Scientist: Which surface of the target, bacterial integration host factor subunit beta, does this antibody cover?

Target: MIETPKKKPEVPKSVLIKRIADKETRLPNKVVAEVVTEMLNHVVGTLARGEHMEVRGFGSLKLRHRARRCARNPKTGEPVEMDCKCVPHFKPGKGLREAVK

Starting antibody: VH: EVKLQESGPSLVKPSQTLSLTCSVTGDSITNNGWSWIRQFPGNRLEYMGFVAKDGRTGYNPSLKSRISITRDTSKNQYYLDLNSVTTEDTAVYYCANSNLVYWGQGTTVTVSS VL: DIELTQSPATLSVTPGNSVSISCRASQSLQLDPDVNSLFWYQQKSHESPRLLIKYATELESGIPSRFSGSGSGTDFTLSINSVETEDLAVYFCQQSYMFPATFGGGTKLEIK

Predicted starting complex, target first:
Amino acid sequence: MIETPKKKPEVPKSVLIKRIADKETRLPNKVVAEVVTEMLNHVVGTLARGEHMEVRGFGSLKLRHRARRCARNPKTGEPVEMDCKCVPHFKPGKGLREAVK
Amino acid sequence: EVKLQESGPSLVKPSQTLSLTCSVTGDSITNNGWSWIRQFPGNRLEYMGFVAKDGRTGYNPSLKSRISITRDTSKNQYYLDLNSVTTEDTAVYYCANSNLVYWGQGTTVTVSS
Amino acid sequence: DIELTQSPATLSVTPGNSVSISCRASQSLQLDPDVNSLFWYQQKSHESPRLLIKYATELESGIPSRFSGSGSGTDFTLSINSVETEDLAVYFCQQSYMFPATFGGGTKLEIK
Repeated sequence: MIETPKKKPEVPKSVLIKRIADKETRLPNKVVAEVVTEMLNHVVGTLARGEHMEVRGFGSLKLRHRARRCARNPKTGEPVEMDCKCVPHFKPGKGLREAVK
Repeated sequence: EVKLQESGPSLVKPSQTLSLTCSVTGDSITNNGWSWIRQFPGNRLEYMGFVAKDGRTGYNPSLKSRISITRDTSKNQYYLDLNSVTTEDTAVYYCANSNLVYWGQGTTVTVSS
Repeated sequence: DIELTQSPATLSVTPGNSVSISCRASQSLQLDPDVNSLFWYQQKSHESPRLLIKYATELESGIPSRFSGSGSGTDFTLSINSVETEDLAVYFCQQSYMFPATFGGGTKLEIK
């Protein structure tokens, strides 16, 4: 048996735009592309401001602080700032978890 | 699998309304948007307008208030009405789905006295 | 409205040779890098248009691989490699970037 390596197809932004444009009668392709881009930009902007985003039935996005807590000066007890980094975190909603199960 | 078929008169007098029917088989017309396109003598193609899945329409500004596109979901048909025609409206008229993949075979309409 | 200008208007070719048809848009049709709202159709005599190429470069299912599309922004090309006698037709470009959709004036391909 010949087993070809199979990678799951990726859906880049360009494919998403084409898929939506193929279905949308009321919207010119330009408008579809602009809306997709603007939605992604708003996700980025929301997280960059330290806010979180929730889309009911889909999930939520927020920043998480991955680094350890700031250490304390053992002599004074005051916090000592250490490297902390923020990473985006997606928490899937129930609807999404059930759809992919 | 989706098939479209135009029907209607082949001859229309100036100042009358041109009325065409597109019959759709192989899918419900509520699952897609649908368009009308025409082709003049000399091959020039003109997009006329659409009716969307939700029933909204959009019309080429070149046709303005002369054009109306409607549908009847119970018959799985959609329609073109073009008012106040002149000889310049003589063309082959096509129905098509909204992304212009499935086309009917076209119907020739001549506007003449 | 976006104007699409095709050239040449007529093209004669010997079977087995290759041809290119140009379409120039009055403004950019680019939706995203490598995605343009430009489509190519073939129309044989007494037939309706048949979609060949989607989004400038994507071959429609069932279309022979001798057809290909290239270009971006305002300049696009349909190429037919090793033309066959059945390729006798008029070829149109079409945009869906802005409403209303518009078509090029067509290029008639004749076979010698």

Colleague: Two helical stretches and the loop between them, a patch rich in positive charge. The light chain (LC) lies mostly over the helices and the heavy chain (HC) over the loop, with numbering sequential along each chain. Every structure here is modelled, and every effect on binding is judged from those models rather than measured.

Scientist: What does LC Val35Leu do? The valine, in CDR-L1, rests against the target's Ser14 and Lys18.

Colleague: The mutant is predicted to bind more tightly and becomes the parent, our best design so far. Leucine keeps both contacts and reaches target Ile17. The added hydrophobic packing probably outweighs two lost HC contacts with target Thr25.

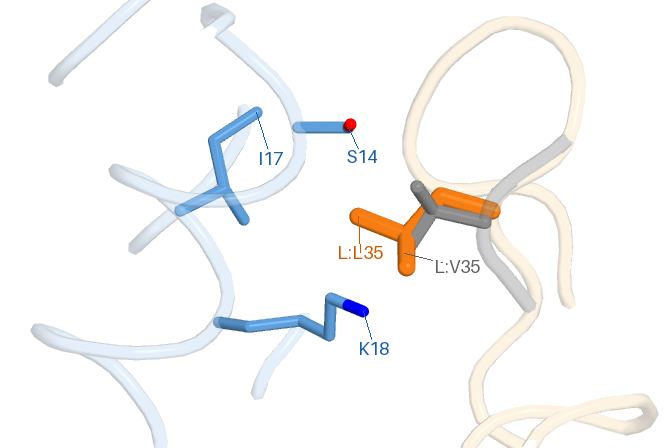
LC Val35Leu beside target Ser14, Ile17 and Lys18, with the old side chain gray, the new one orange and target residues blue. Dashes in these pictures mark polar contacts in a single prediction; a bond that most other predictions lack is treated as absent in the text.

Scientist: And LC Ser96His? This CDR-L3 serine forms a backbone-to-backbone hydrogen bond with target Asn29.

Colleague: Predicted binding is about the same, so the parent stays. Histidine retains the bond, which needs no particular side chain, and adds a contact with target Pro28 that apparently contributes little.

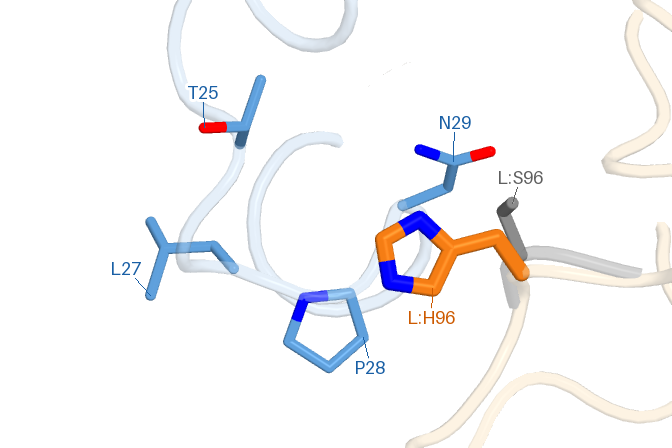
LC Ser96His near target Thr25, Leu27, Pro28 and Asn29.

Scientist: Suppose LC Ser96Ala comes with HC Asp54Pro and LC Asp32Pro. The aspartates form salt bridges with target Arg26 and Lys13 respectively, and Asp32 also touches Ile17.

Colleague: That mutant is predicted to bind far more weakly, with no reliable pose to inspect. Proline cannot form salt bridges and may distort both loops, but the three effects cannot be separated.

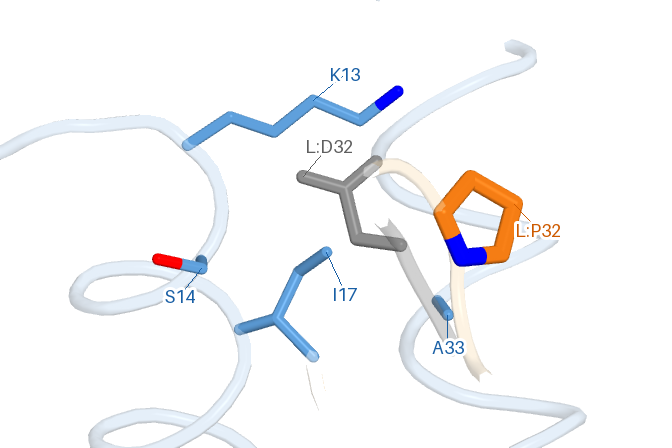
LC Asp32Pro near target Lys13, Ser14, Ile17 and Ala33.

Scientist: What about LC Ser37Trp alone? The serine sits against target Asn29 and hydrogen-bonds to it.

Colleague: It is expected to bind much more weakly, and the model cannot place it with confidence. Tryptophan removes the hydroxyl and is probably too bulky for this close approach.

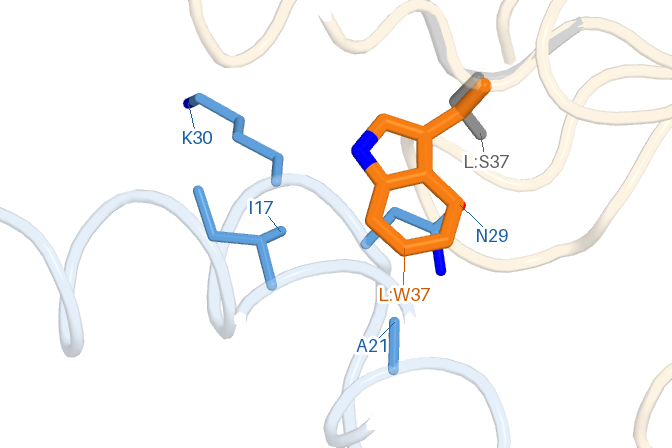
LC Ser37Trp laid onto the parent's pose, near target Ile17, Ala21, Asn29 and Lys30.

Scientist: Take HC Ser98Gly, LC Leu35Gly and LC Tyr55Phe. Ser98 touches target Thr25, Leu35 covers Ser14, Ile17 and Lys18, and Tyr55 leans on Lys18 while hydrogen-bonding to Asp22.

Colleague: The prediction is far weaker binding, without a trustworthy structure. The glycines remove packing surface and phenylalanine lacks the hydroxyl that meets Asp22, so several losses may add up.

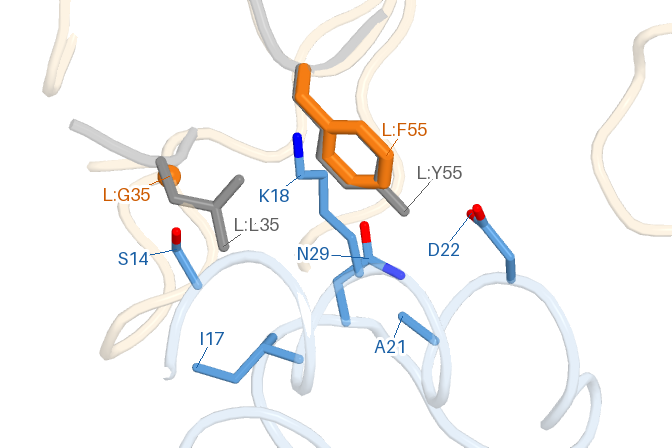
LC Tyr55Phe and Leu35Gly laid onto the parent's pose, near target Ser14, Ile17, Lys18 and Asp22.

Scientist: How about LC Leu35Ser and Tyr55Trp at those same sites, plus LC Tyr97Asp? Tyr97 lies against target Lys30, and their backbones share a hydrogen bond.

Colleague: This too is predicted to bind much more weakly, and its placement is uncertain. Serine is a poor partner for Ile17, tryptophan may not fit, and aspartate offers Lys30 a charge but little packing surface. Any could be responsible.

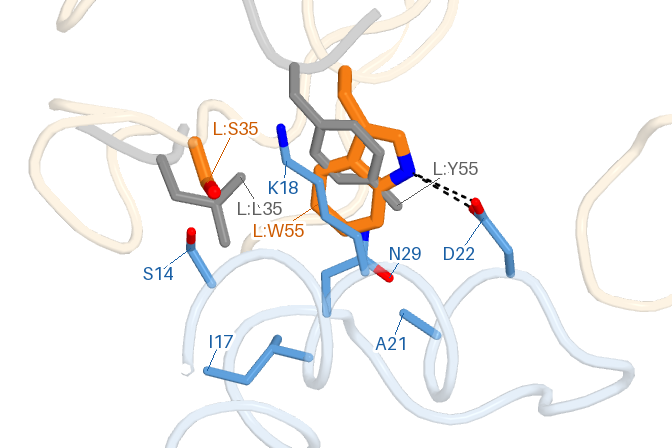
LC Tyr55Trp and Leu35Ser near target Ser14, Ile17, Lys18 and Asp22.

Scientist: And LC Asp32Tyr, Ser96Asp and Tyr97Phe? That changes the partners of target Lys13 and Ile17, of Asn29, and of Lys30.

Colleague: The model has it binding far more weakly and finds no dependable pose. A ring at LC 32 might crowd the helix, or a charge at LC 96 might be costly to bury, but neither idea is tested alone.

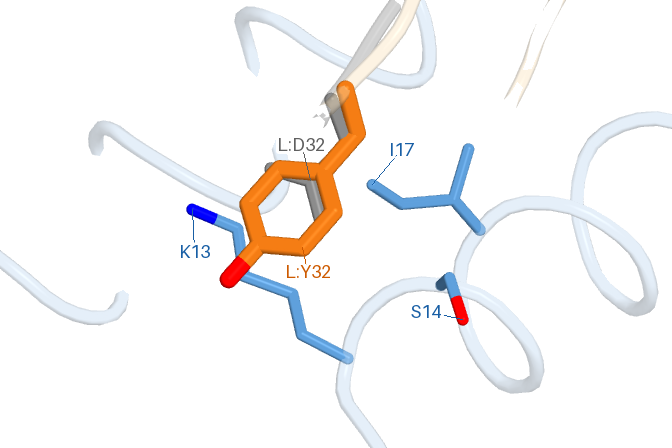
LC Asp32Tyr near target Lys13, Ser14 and Ile17.

Scientist: Within CDR-L1, what of LC Leu31Tyr, Asp32Asn and Ser37Glu? Leu31 contacts target Asn29 and Ala33, Asp32 pairs with Lys13, and Ser37 bonds to Asn29.

Colleague: Much weaker binding is predicted, with no convincing arrangement. Two neighbours of Asn29 grow at once, which may overfill that space, while the salt bridge goes too.

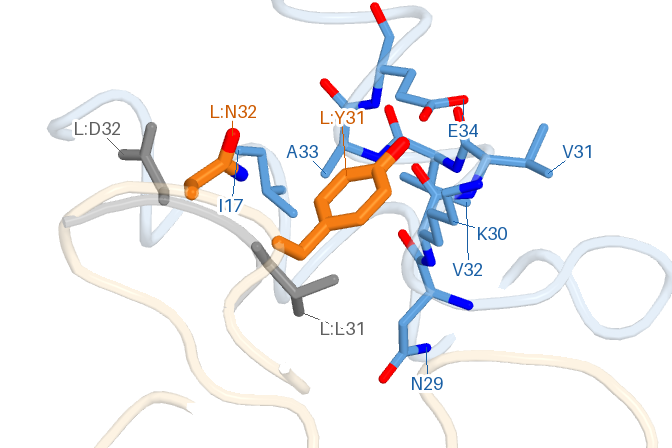
LC Leu31Tyr and Asp32Asn laid onto the parent's pose, near target Ile17, Asn29, Lys30 and Ala33.

Scientist: Consider HC Asn99Lys, LC Gln30Glu and LC Asp32Ile. Asn99, in CDR-H3, only grazes target Asp22, Gln30 has no lasting contact, and Asp32 meets Lys13 and Ile17.

Colleague: This mutant is predicted to bind more tightly, and all three substitutions carry forward. Lys99 lies against Asp22 and hydrogen-bonds to the backbone of target Ala21 and Glu24. Ile32 trades the salt bridge for packing against Lys13, Ser14 and Ile17, while Glu30 stays clear of the target. The HC regains its Thr25 contacts too. Lysine's reach and isoleucine's hydrophobic surface are both plausible contributors, though neither is isolated.

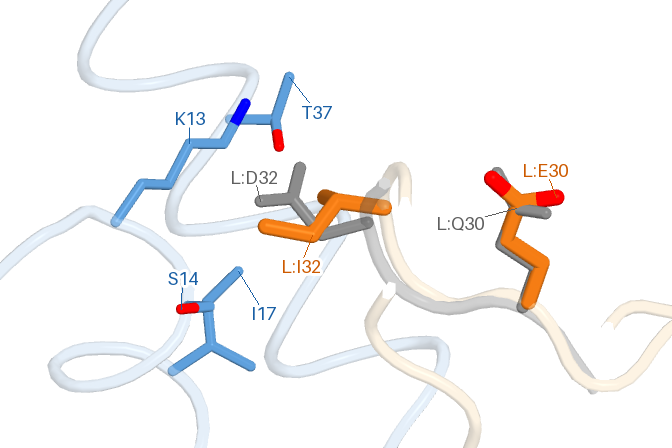
LC Asp32Ile and Gln30Glu near target Lys13, Ser14, Ile17 and Thr37.

Scientist: What happens with HC Arg56Tyr? This CDR-H2 arginine presses against target Arg26, placing two positive charges close together.

Colleague: Tighter binding is predicted, making this the new parent. Tyrosine still lies against Arg26, so the likely benefit is losing the repulsion while keeping a broad contact surface.

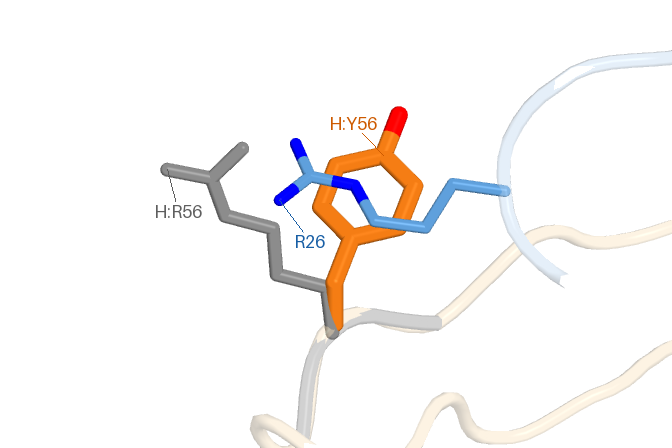
HC Arg56Tyr beside target Arg26.

Scientist: And HC Gly33Asn, HC Ala52Met and LC Tyr97Asn? Gly33 just brushes target Thr25, Ala52 fits against Thr25 and Arg26, and Tyr97 meets Lys30.

Colleague: It is expected to bind far more weakly, and no pose is credible. Larger HC side chains may push the target loop away, or Lys30 may miss the aromatic ring.

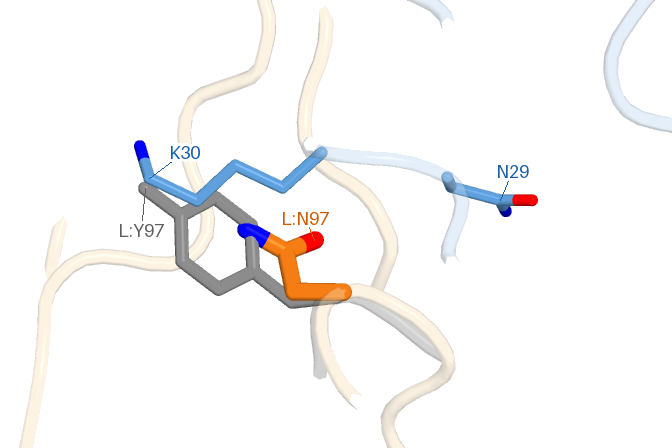
LC Tyr97Asn near target Asn29 and Lys30.

Scientist: Suppose we combine HC Tyr56Glu, LC Leu35Val and LC Thr57Asn. Tyr56 touches target Arg26, Leu35 spans Ser14, Ile17 and Lys18, and Thr57 makes no regular contact.

Colleague: The mutant is predicted to bind more weakly. Glu56 touches Arg26 but forms no salt bridge, and Asn57 remains out of contact. Valine loses Ile17, reversing the earlier gain, so the glutamate need not be to blame.

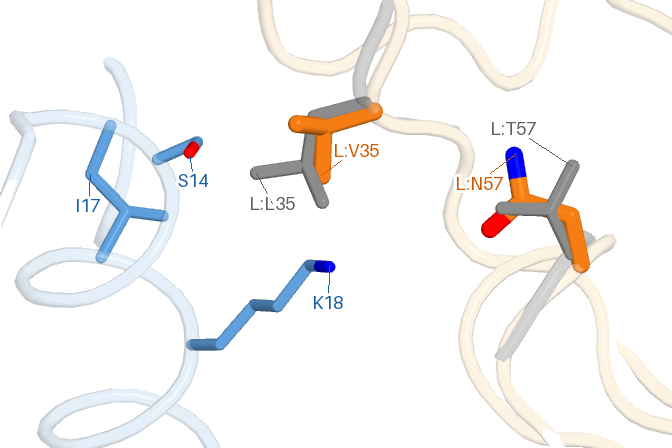
LC Leu35Val and Thr57Asn near target Ser14, Ile17 and Lys18.

Scientist: What about HC Phe50Asp, LC Leu35His and LC Tyr55Ala? Phe50 rests on target Thr25 and Arg26, while the other two flank Lys18, reaching Ile17 and Asp22 respectively.

Colleague: Predicted binding is far weaker, and the model settles on no clear pose. Removing two rings and making LC 35 more polar probably strips packing from both chains.

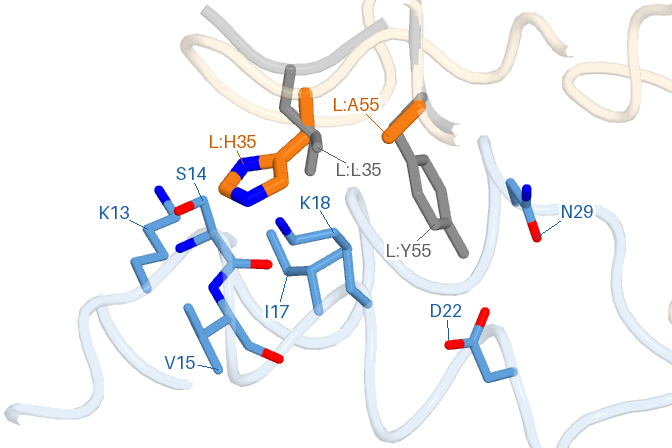
LC Leu35His and Tyr55Ala laid onto the parent's pose, near target Ser14, Ile17, Lys18 and Asp22.

Scientist: And LC Ile32Met, Ser37Pro and Tyr55Phe? Ile32 covers target Lys13, Ser14 and Ile17, while the other two hydrogen-bond to Asn29 and Asp22.

Colleague: The mutant is predicted to bind much more weakly. Methionine loses Ile17. Pro37 and Phe55 touch Asn29 and Lys18, but both hydrogen bonds are gone. New bonds elsewhere, including LC Asp34 to target Ser14 and Lys18, apparently do not compensate.

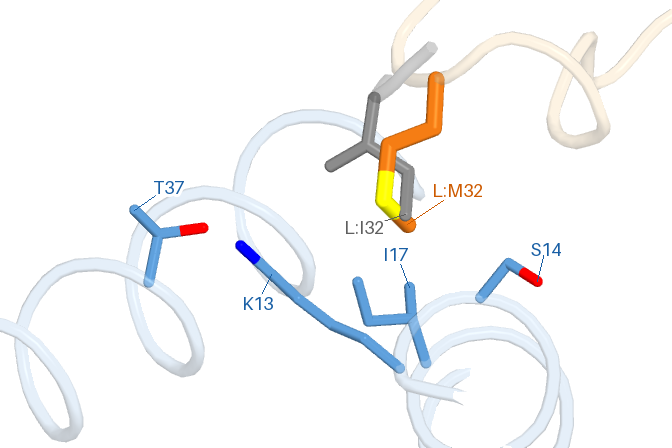
LC Ile32Met near target Lys13, Ser14, Ile17 and Thr37.

Scientist: How about LC Phe39Leu, Glu58Asp and Met98Ser? Phe39 skims target Asn29, Glu58 forms a salt bridge with Lys18, and Met98 lightly touches Pro28 and Lys30.

Colleague: This one is predicted to bind more tightly and is kept. Asp58 preserves the bridge, Leu39 has no steady contact, and LC Ser98 only grazes Pro28. Elsewhere, LC Lys54 gains a salt bridge with target Asp22, and HC Lys53 engages Thr25 as HC Phe50 and Ser98 each lose an interaction there. Smaller side chains may let the interface resettle, but the substituted residues' own contacts do not explain the gain.

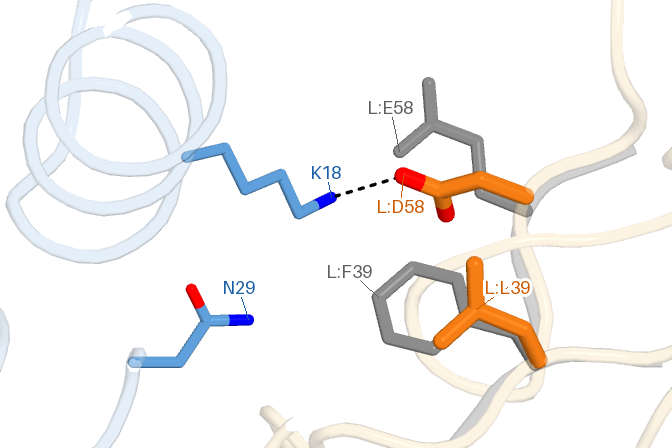
LC Glu58Asp and Phe39Leu near target Lys18 and Asn29.

Scientist: Which design is best overall?

Colleague: That last mutant, carrying HC Arg56Tyr and Asn99Lys with LC Gln30Glu, Asp32Ile, Val35Leu, Phe39Leu, Glu58Asp and Met98Ser. It is predicted to bind far more tightly than the start, though its modelled interface is only moderately confident.

Final antibody: VH: EVKLQESGPSLVKPSQTLSLTCSVTGDSITNNGWSWIRQFPGNRLEYMGFVAKDGYTGYNPSLKSRISITRDTSKNQYYLDLNSVTTEDTAVYYCANSKLVYWGQGTTVTVSS VL: DIELTQSPATLSVTPGNSVSISCRASQSLELIPDLNSLLWYQQKSHESPRLLIKYATDLESGIPSRFSGSGSGTDFTLSINSVETEDLAVYFCQQSYSFPATFGGGTKLEIK

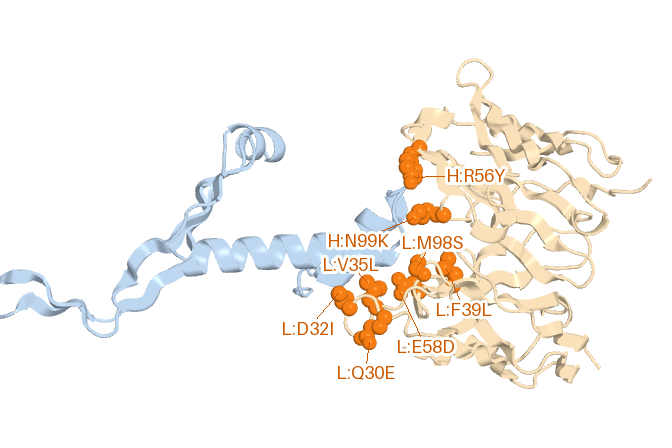
The final complex, with the target pale blue, the binder pale orange and side chains that differ from the start as orange spheres.

Scientist: So what does this target want from a binder?

Colleague: The predictions favor aliphatic side chains at LC 32 and 35 that reach target Ile17, and tyrosine at HC 56 against Arg26, beside the salt bridge from HC Asp54. They favor a small hydrogen-bonding serine at LC 37 for Asn29. With support only from combined substitutions, they also favor HC Lys99 and LC Tyr55 around target Asp22, an acid at LC 58 for Lys18, and rings at HC 50 and LC 97 against Arg26 and Lys30.

Avoid a positive charge at HC 56, bulk at LC 37 and a shorter side chain at LC 35. Be wary of prolines in the contacting loops and of losing the LC Tyr55 hydroxyl, although neither is tested alone.